The binder covered a patch of strands and neighbouring loops on a DUF2286 domain-containing protein from Ignisphaera, reaching across to one helix. That surface mixed charged side chains with aromatic and aliphatic ones.

Target sequence: MSREWIDRLKKVFEELGISYEIEEAVRIHINDMIVQISEGGEGEMNVSISVALPSSEVSVDDVSKYARDIEKAFNLAARLNRGELLYELDTSLPSYPTLYITRVYRDKDALVNDLINALRSVVHGSTVSSH

Starting nanobody: EVQLVESGGGLVQAGGSLRLSCAASGSTFSHLAMRWYRQAPGKQRELVASILAGGTTTYVDSVKGRFTISRDNAENTLYLQMNSLKPEDTAVYYCWDLVVFRGKREYWGQGTQVTVSS

In silico complex, binder last:
């Protein structure tokens, strides 16, 4: 089966300068975040945003360094609004607590279109906002 | 599977410098973070410095301004530049790597001894 949805996203990743890997899923890097795009069962498509949270080992002066990606993760997830929203807080590794924000789509074209628009907004806004 | 090999430790006088390296080999999976930890005799292992996937760095207060963590993505190597070394920095330094592939997996190096004489 053709991986047309991957090809459409690759063009946009390259256009926006987003680093990506393709193995069993598409995995992209935005700042310190990892966003994974994968096929689920029964024709579902998943976008999972992985963002690091400050652990108790992070010094007070460095806590604010996490704020940018947390805000960006919520903004990205909000733009992917045509699917189920799932939050998961993973503290199984206490030194690296992680927030996962997952959007589950049942329509591949809808996901691809929403993701393209969201990435253009988040990457473009980040470039403009950060100077 | 990732393997981590540290190098660059040794004996140095107070005020001196050392550069630690940690070569990562094996999987090409995404790295969430890489870190240096240290463990002094009779003490618990403590975080020294962390670098996140996009380059954000954090440090324990006792090394800020003296130590610099960096990563060479092309060589898949983590560095710790240690300047203005103090006897209190004497410890075994460990490389740590957190990799994502269907979950999070952490890997540890064997450690390299740093000894700072007064």
């Amino acid at each position: 089966m053709s991986r047309e949805w991957i090809d459409r996203l690759k063009k946009v990743f390259e256009e926006l300068g987003i680093s990506y890997e393709i193995e069993e899923a598409v995995r992209i890097h935005i700042n310190d975040m990892i966003v994974q795009i994968s096929e689920g069962g029964e024709g579902e498509m998943n976008v999972s945003i992985s963002v690091a949270l400050p652990s108790s080992e992070v010094s007070v002066d460095d806590v604010s360094k996490y704020a940018r990606d947390i805000e960006k993760a919520f903004n990205l997830a909000a733009r992917l609004n045509r699917g189920e929203l799932l939050y998961e807080l993973d503290t199984s590794l206490p030194s690296y607590p992680t927030l996962y924000i997952t959007r589950v789509y049942r329509d591949k074209d809808a996901l691809v279109n929403d993701l393209i628009n969201a990435l253009r907004s988040v990457v473009h806004g980040s470039t403009v906002s950060s100077h | 599977e990732v393997q981590l090999v540290e190098s660059g430790g040794g004996l140095v006088q107070a005020g001196g410098s050392l550069r630690l390296s940690c070569a990562a080999s094996g999987s090409t999976f995404s790295h969430l973070a890489m870190r240096w930890y240290r463990q002094a005799p009779g003490k618990q292992r403590e975080l020294v410095a962390s670098i996140l996937a996009g380059g954000t760095t954090t440090y324990v207060d006792s090394v800020k301004g003296r130590f610099t963590i960096s990563r060479d993505n092309a060589e898949n190597t983590l560095y710790l530049q240690m300047n203005s070394l103090k006897p209190e920095d004497t410890a075994v330094y460990y490389c740590w790597d957190l990799v994502v592939f269907r979950g999070k997996r952490e890997y540890w190096g064997q450690g390299t001894q740093v000894t700072v004489s007064s």

All the structures and outcomes here were computed, and none was measured. Numbering is sequential along each chain, with no antibody scheme. Residues are the binder's unless marked as the target's, and "the parent" means the best design so far.

Trial 1 combined L52Y in CDR2 with V100P in CDR3. L52 packed on target D32 and Y66, while V100 only grazed target R27 and I34. The model estimated that binding was about unchanged, so the parent stayed. Y52 hydrogen-bonded to target Y66 and P100 rested on target I34, but losses elsewhere, including K64's salt bridge to target D62, may have offset this.

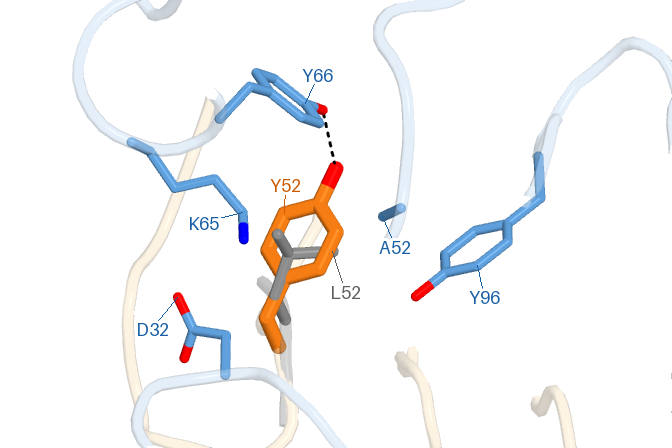
L52Y near target D32, K65, Y66 and Y96, with the old side chain gray, the new one orange and target residues blue. These views use one predicted model apiece and draw its polar contacts as dashes; the text counts only contacts that most of the models share.

Trial 2 tried L32F, Y59E and R102Y. In CDR1, L32 lay against target I34 and Y96. Y59's backbone bonded to target D62, and R102 paired with target E24. The mutations were predicted to strongly disfavor complex formation and were dropped. No reliable pose emerged, though removing a salt bridge and adding an acid near target D62 were plausible costs.

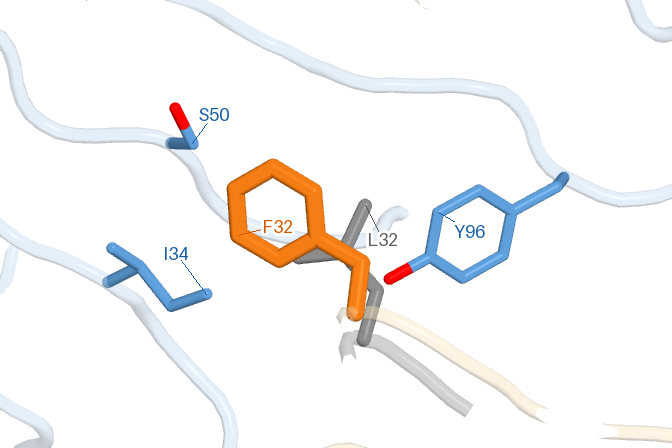
L32F beside target I34, S50 and Y96.

Trial 3 made S30D, L32V and T56A. Besides L32's packing, this touched S30's hydrogen bond to target E21 and T56, which bonded to target D32 and leaned on target K65. The prediction was a far poorer binder, with no dependable placement. Aspartate may have repelled target E21, and alanine lacked threonine's hydroxyl.

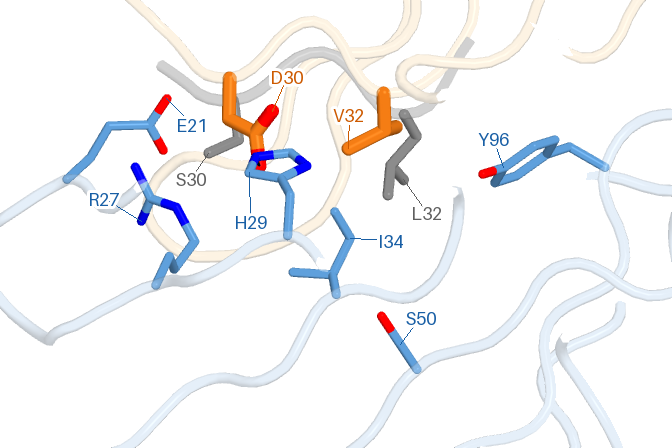
S30D and L32V with target E21, R27, I34 and Y96.

Trial 4 paired F29W with T57S. F29 rested on target E23, and T57's backbone bonded to target K65. The variant showed a loss of predicted affinity and was set aside. S57 kept the backbone bond, but W29 only brushed target E21 and E23, suggesting that the larger ring found no seat here.

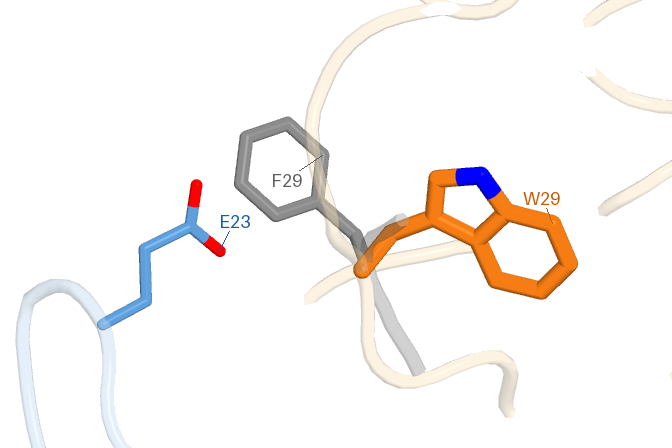
F29W next to target E23.

Trial 5 introduced T56H and T58E, replacing the threonines that met target D32 and K65, and target D62, respectively. Modelled affinity came out much lower, and the parent stood. The complex could not be placed with confidence. Histidine may have fitted poorly at target D32, while glutamate would have faced another acid.

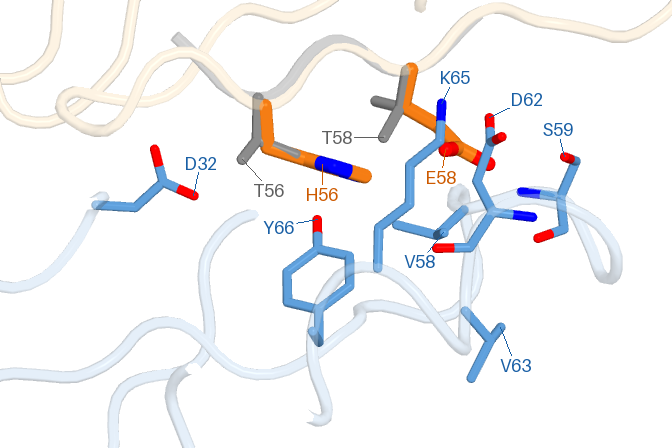
T56H and T58E on the parent's pose, near target D32, D62 and K65.

Trial 6 combined L32F, L98T and E106Q. L32 and CDR3's L98 flanked target Y96, with L98 also on target L93, which E106 scarcely reached. The set was expected to lower affinity sharply and was discarded. As in trial 2, a variant containing F32 had no credible pose, so crowding was a suspect, though an unproven one.

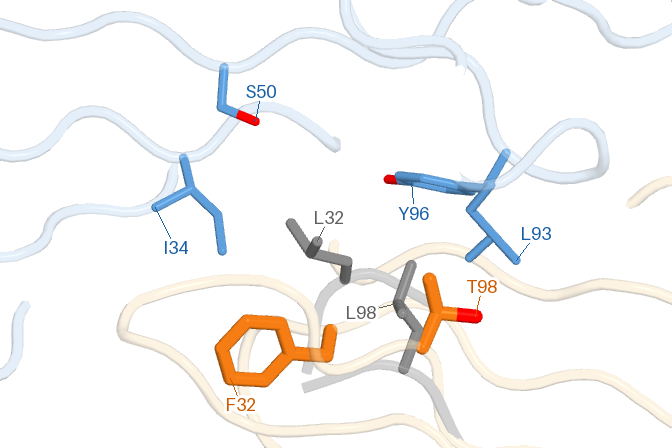
L32F and L98T on the parent's pose, around target I34, L93 and Y96.

Trial 7 tried L32V, A33V and T58L, at positions that packed on target I34 and Y96, Y96 alone, and D62, respectively. The model estimated diminished binding, so none was kept. All three retained their partners, but L52 left target Y66 and T56 lost its backbone bond to target D32. The new shapes may have nudged CDR2 out of place.

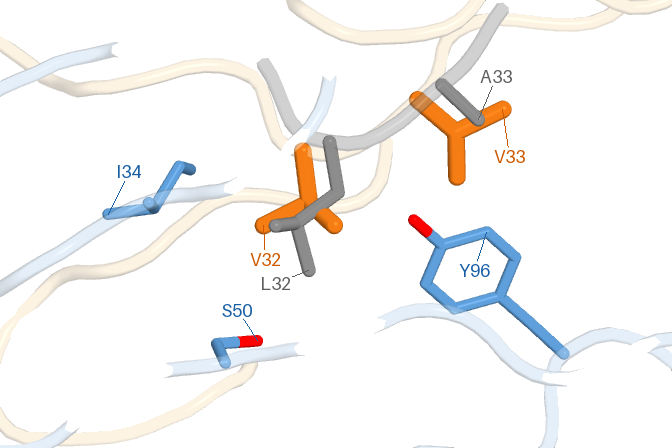
L32V and A33V beside target I34 and Y96.

Trial 8 joined S30D to G54N. S30 bonded to target E21, and G54's backbone bonded to target N31 and D32. The pair seemed, in the model, to weigh heavily against complex formation and was dropped. No trustworthy pose was found. Charge repulsion was again possible, as was a need for glycine's flexibility in the CDR2 turn.

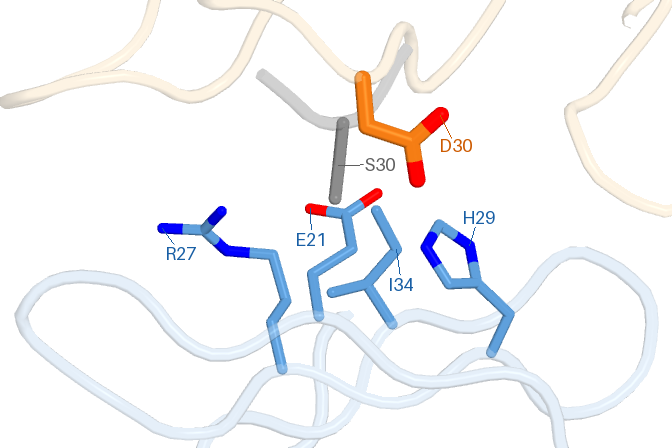
S30D on the parent's pose, near target E21, R27 and H29.

Trial 9 made F29R, L32S and L98V. F29 sat on target E23, and the two leucines shared target Y96 while reaching target I34 and L93, respectively. The result was predicted to be a better binder and became the parent. R29 packed on target E21 and made backbone hydrogen bonds with target E21 and H29. S32 hydrogen-bonded to target Y96, against which V98 and now W96 also packed, and F101 settled onto target I34 and Q36. Smaller side chains may have let target Y96 nestle closer, but no single mutation could be credited.

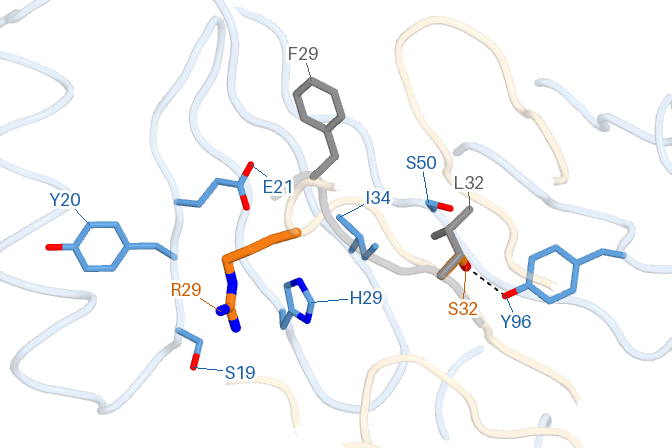
L32S and F29R with target E21, H29, I34 and Y96.

Trial 10 tested S30G and F101W. In the new parent, S30 just skimmed target R27 and I34, whereas F101 lay across target I34, Q36, S48, S50 and Y100. Predicted affinity fell, and both were dropped. G30's backbone bonded to target E21 and R27, but W101 moved to target A25 and R27, and S32 lost its bonds to target Y96. The indole was perhaps too large for phenylalanine's site.

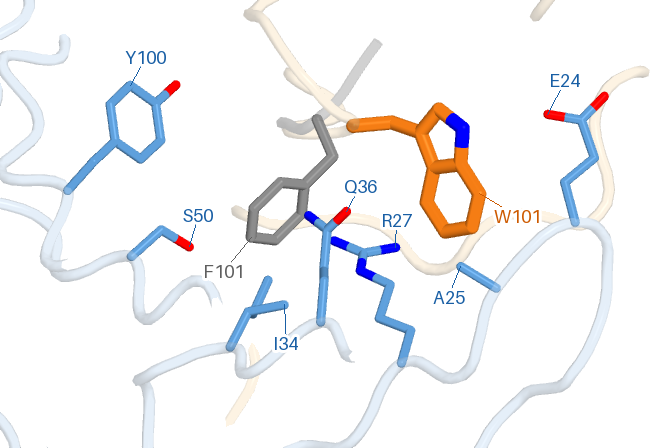
F101W among target A25, R27, I34, Q36 and Y100.

Trial 11 combined R29F, A53L and F101L. R29 engaged target E21 and H29, A53 touched target D32, and F101 occupied its patch around target I34. Computed affinity ended up far lower, leaving the parent in place. F29 packed on target H29 and L53 on target I34, but L101 barely reached target R27, and S32 let go of target Y96. Leucine probably could not replace a flat ring against those strands.

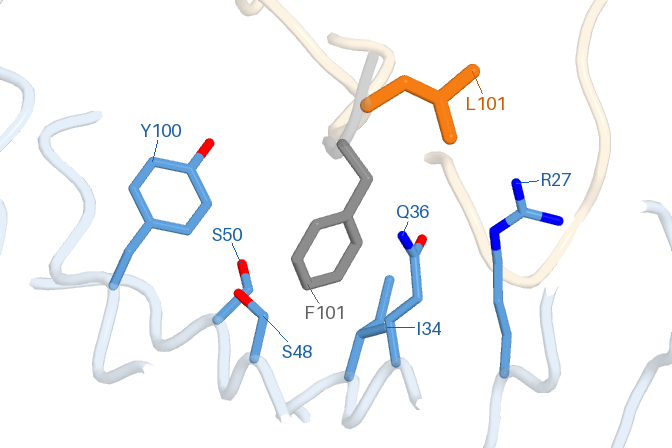
F101L with target R27, I34, Q36, S50 and Y100.

Trial 12 brought together R29W and L52Y. R29 was on target E21 and H29, and L52 on target D32, Y66 and Y96. The pair was expected to raise affinity and was carried forward. W29 spread over target S19, Y20, E21, R27 and H29, while Y52 added packing on target K65 and a hydrogen bond to target Y66. Broader coverage plausibly outweighed two lost backbone bonds. Both residues had appeared without benefit in trials 1 and 4, so their value apparently depended on the surrounding mutations.

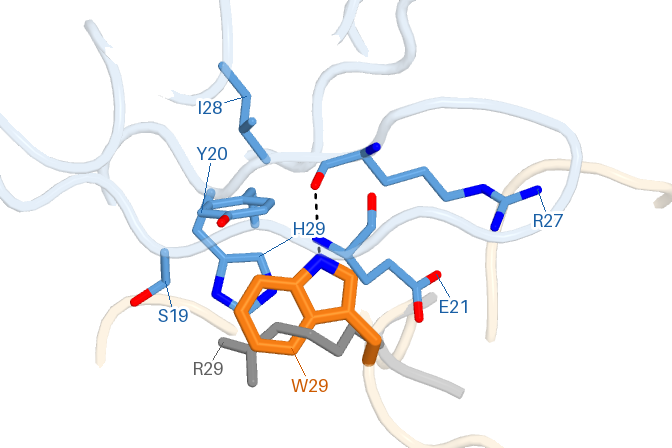
R29W against target S19, Y20, E21, R27 and H29.

Trial 13 tried Y52H and G54R. Y52 held its bond to target Y66, and G54 its backbone bonds to target N31 and D32. The model estimated greatly diminished binding, and neither was kept. Without a convincing pose the cause stayed uncertain, but histidine had less reach than tyrosine, and arginine may have strained the turn.

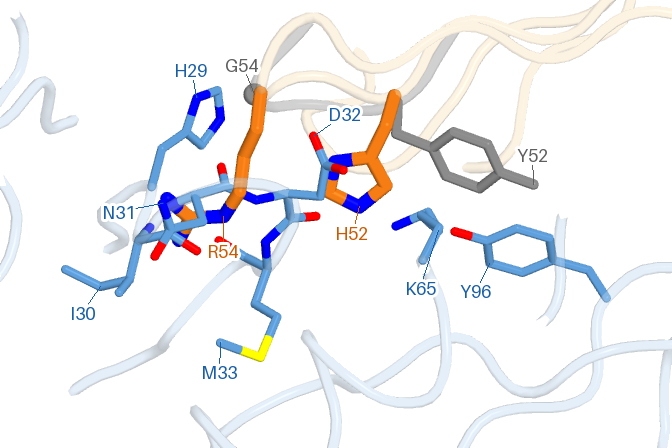
G54R and Y52H on the parent's pose, near target N31, D32, K65 and Y96.

Trial 14 made A53Y, G54R and V98W. A53 packed on target H29 and D32, G54 bonded alongside it, and V98 touched target Y96. These were predicted to strongly disfavor the complex and were discarded. No pose was reliable, perhaps because three large side chains had entered spaces suited to small ones.

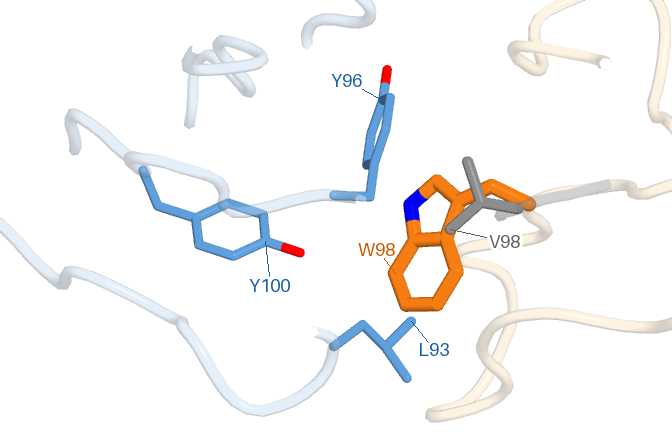
V98W on the parent's pose, beside target L93, Y96 and Y100.

Trial 15 paired T56L with F101Y. T56 hydrogen-bonded to target D32 through both backbone and side chain, and F101 covered the patch from target I34 to Y100. The prediction was a much poorer binder, so the parent remained. Y101 kept that patch and added hydrogen bonds to target S48 and S50. However, L56 merely packed on target D32 and K65, and S32 lost its bond to target Y96. Losing the polar grip on target D32 was a likely cost, though the mutations were not separated.

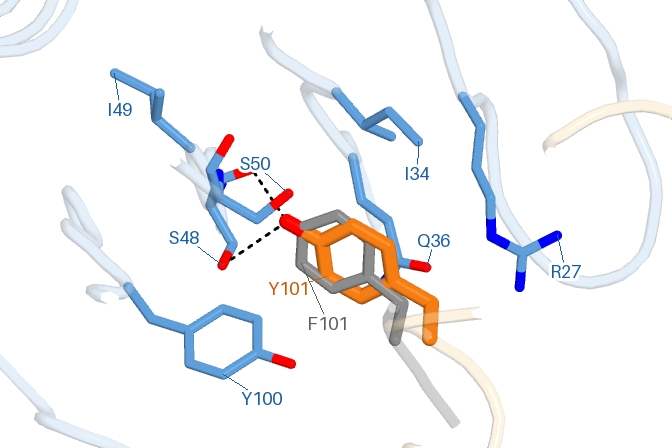
F101Y with target I34, Q36, S48, S50 and Y100.

Trial 16 combined W29N, G54R and F101Y, altering the broad contact around target E21, the turn at target N31 and D32, and the ring on target I34. It showed a large loss of predicted affinity and was dropped. Like every variant that replaced G54, it lacked a dependable pose, and asparagine also offered far less surface than tryptophan.

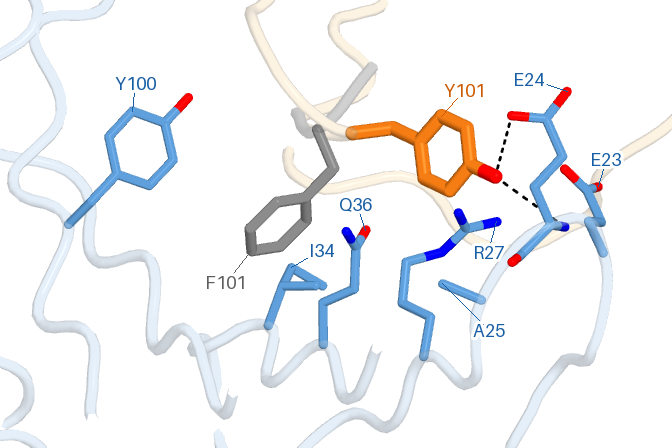
F101Y near target R27, I34, Q36 and Y100.

Trial 17 introduced Y52T and T56G. Both old residues touched target D32 and K65, with Y52 also reaching target Y66 and Y96. Modelled affinity was left much lower, and the parent stood. Neither replacement made a lasting contact, and A53 lost its packing too, suggesting that shortening both side chains had loosened CDR2.

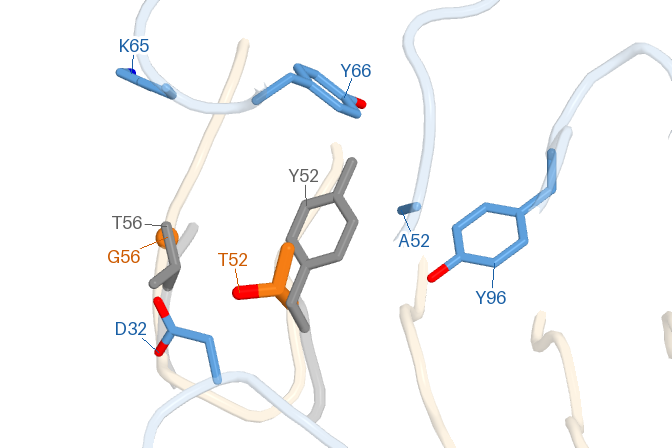
Y52T and T56G near target D32, K65, Y66 and Y96.

The best design overall came from trial 12 and differed from the start by F29W, L32S, L52Y and L98V. It was predicted to bind far better than the starting nanobody, with moderate confidence in its interface.

Final sequence: EVQLVESGGGLVQAGGSLRLSCAASGSTWSHSAMRWYRQAPGKQRELVASIYAGGTTTYVDSVKGRFTISRDNAENTLYLQMNSLKPEDTAVYYCWDVVVFRGKREYWGQGTQVTVSS

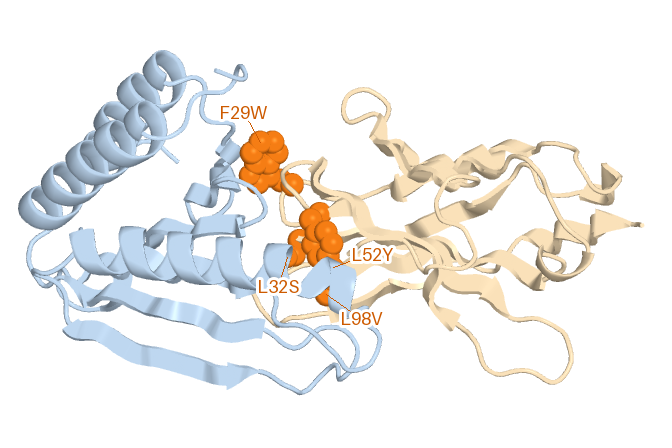
The whole final complex, with the target pale blue, the binder pale orange and the side chains that differ from the start as orange spheres.

For this target, the predictions favored compact side chains around target Y96, with a hydrogen-bonding serine at 32 and valine at 98. With those in place, they favored tryptophan at 29 across the target's S19 to H29 region, tyrosine at 52 reaching target Y66, and phenylalanine at 101 over target I34. CDR2 fared best with small A53, G54's backbone bonds and T56's hydroxyl gathered around target N31 and D32. K104's salt bridge to target D90 was present at both start and finish, but was never tested.

The predictions argued against replacing G54 or T56, adding bulk at 32, 53 or 98, swapping out F101, and placing acids at 30, 58 or 59 near the target's own carboxylates. Since every trial changed several residues at once, these preferences remained inferences from combinations.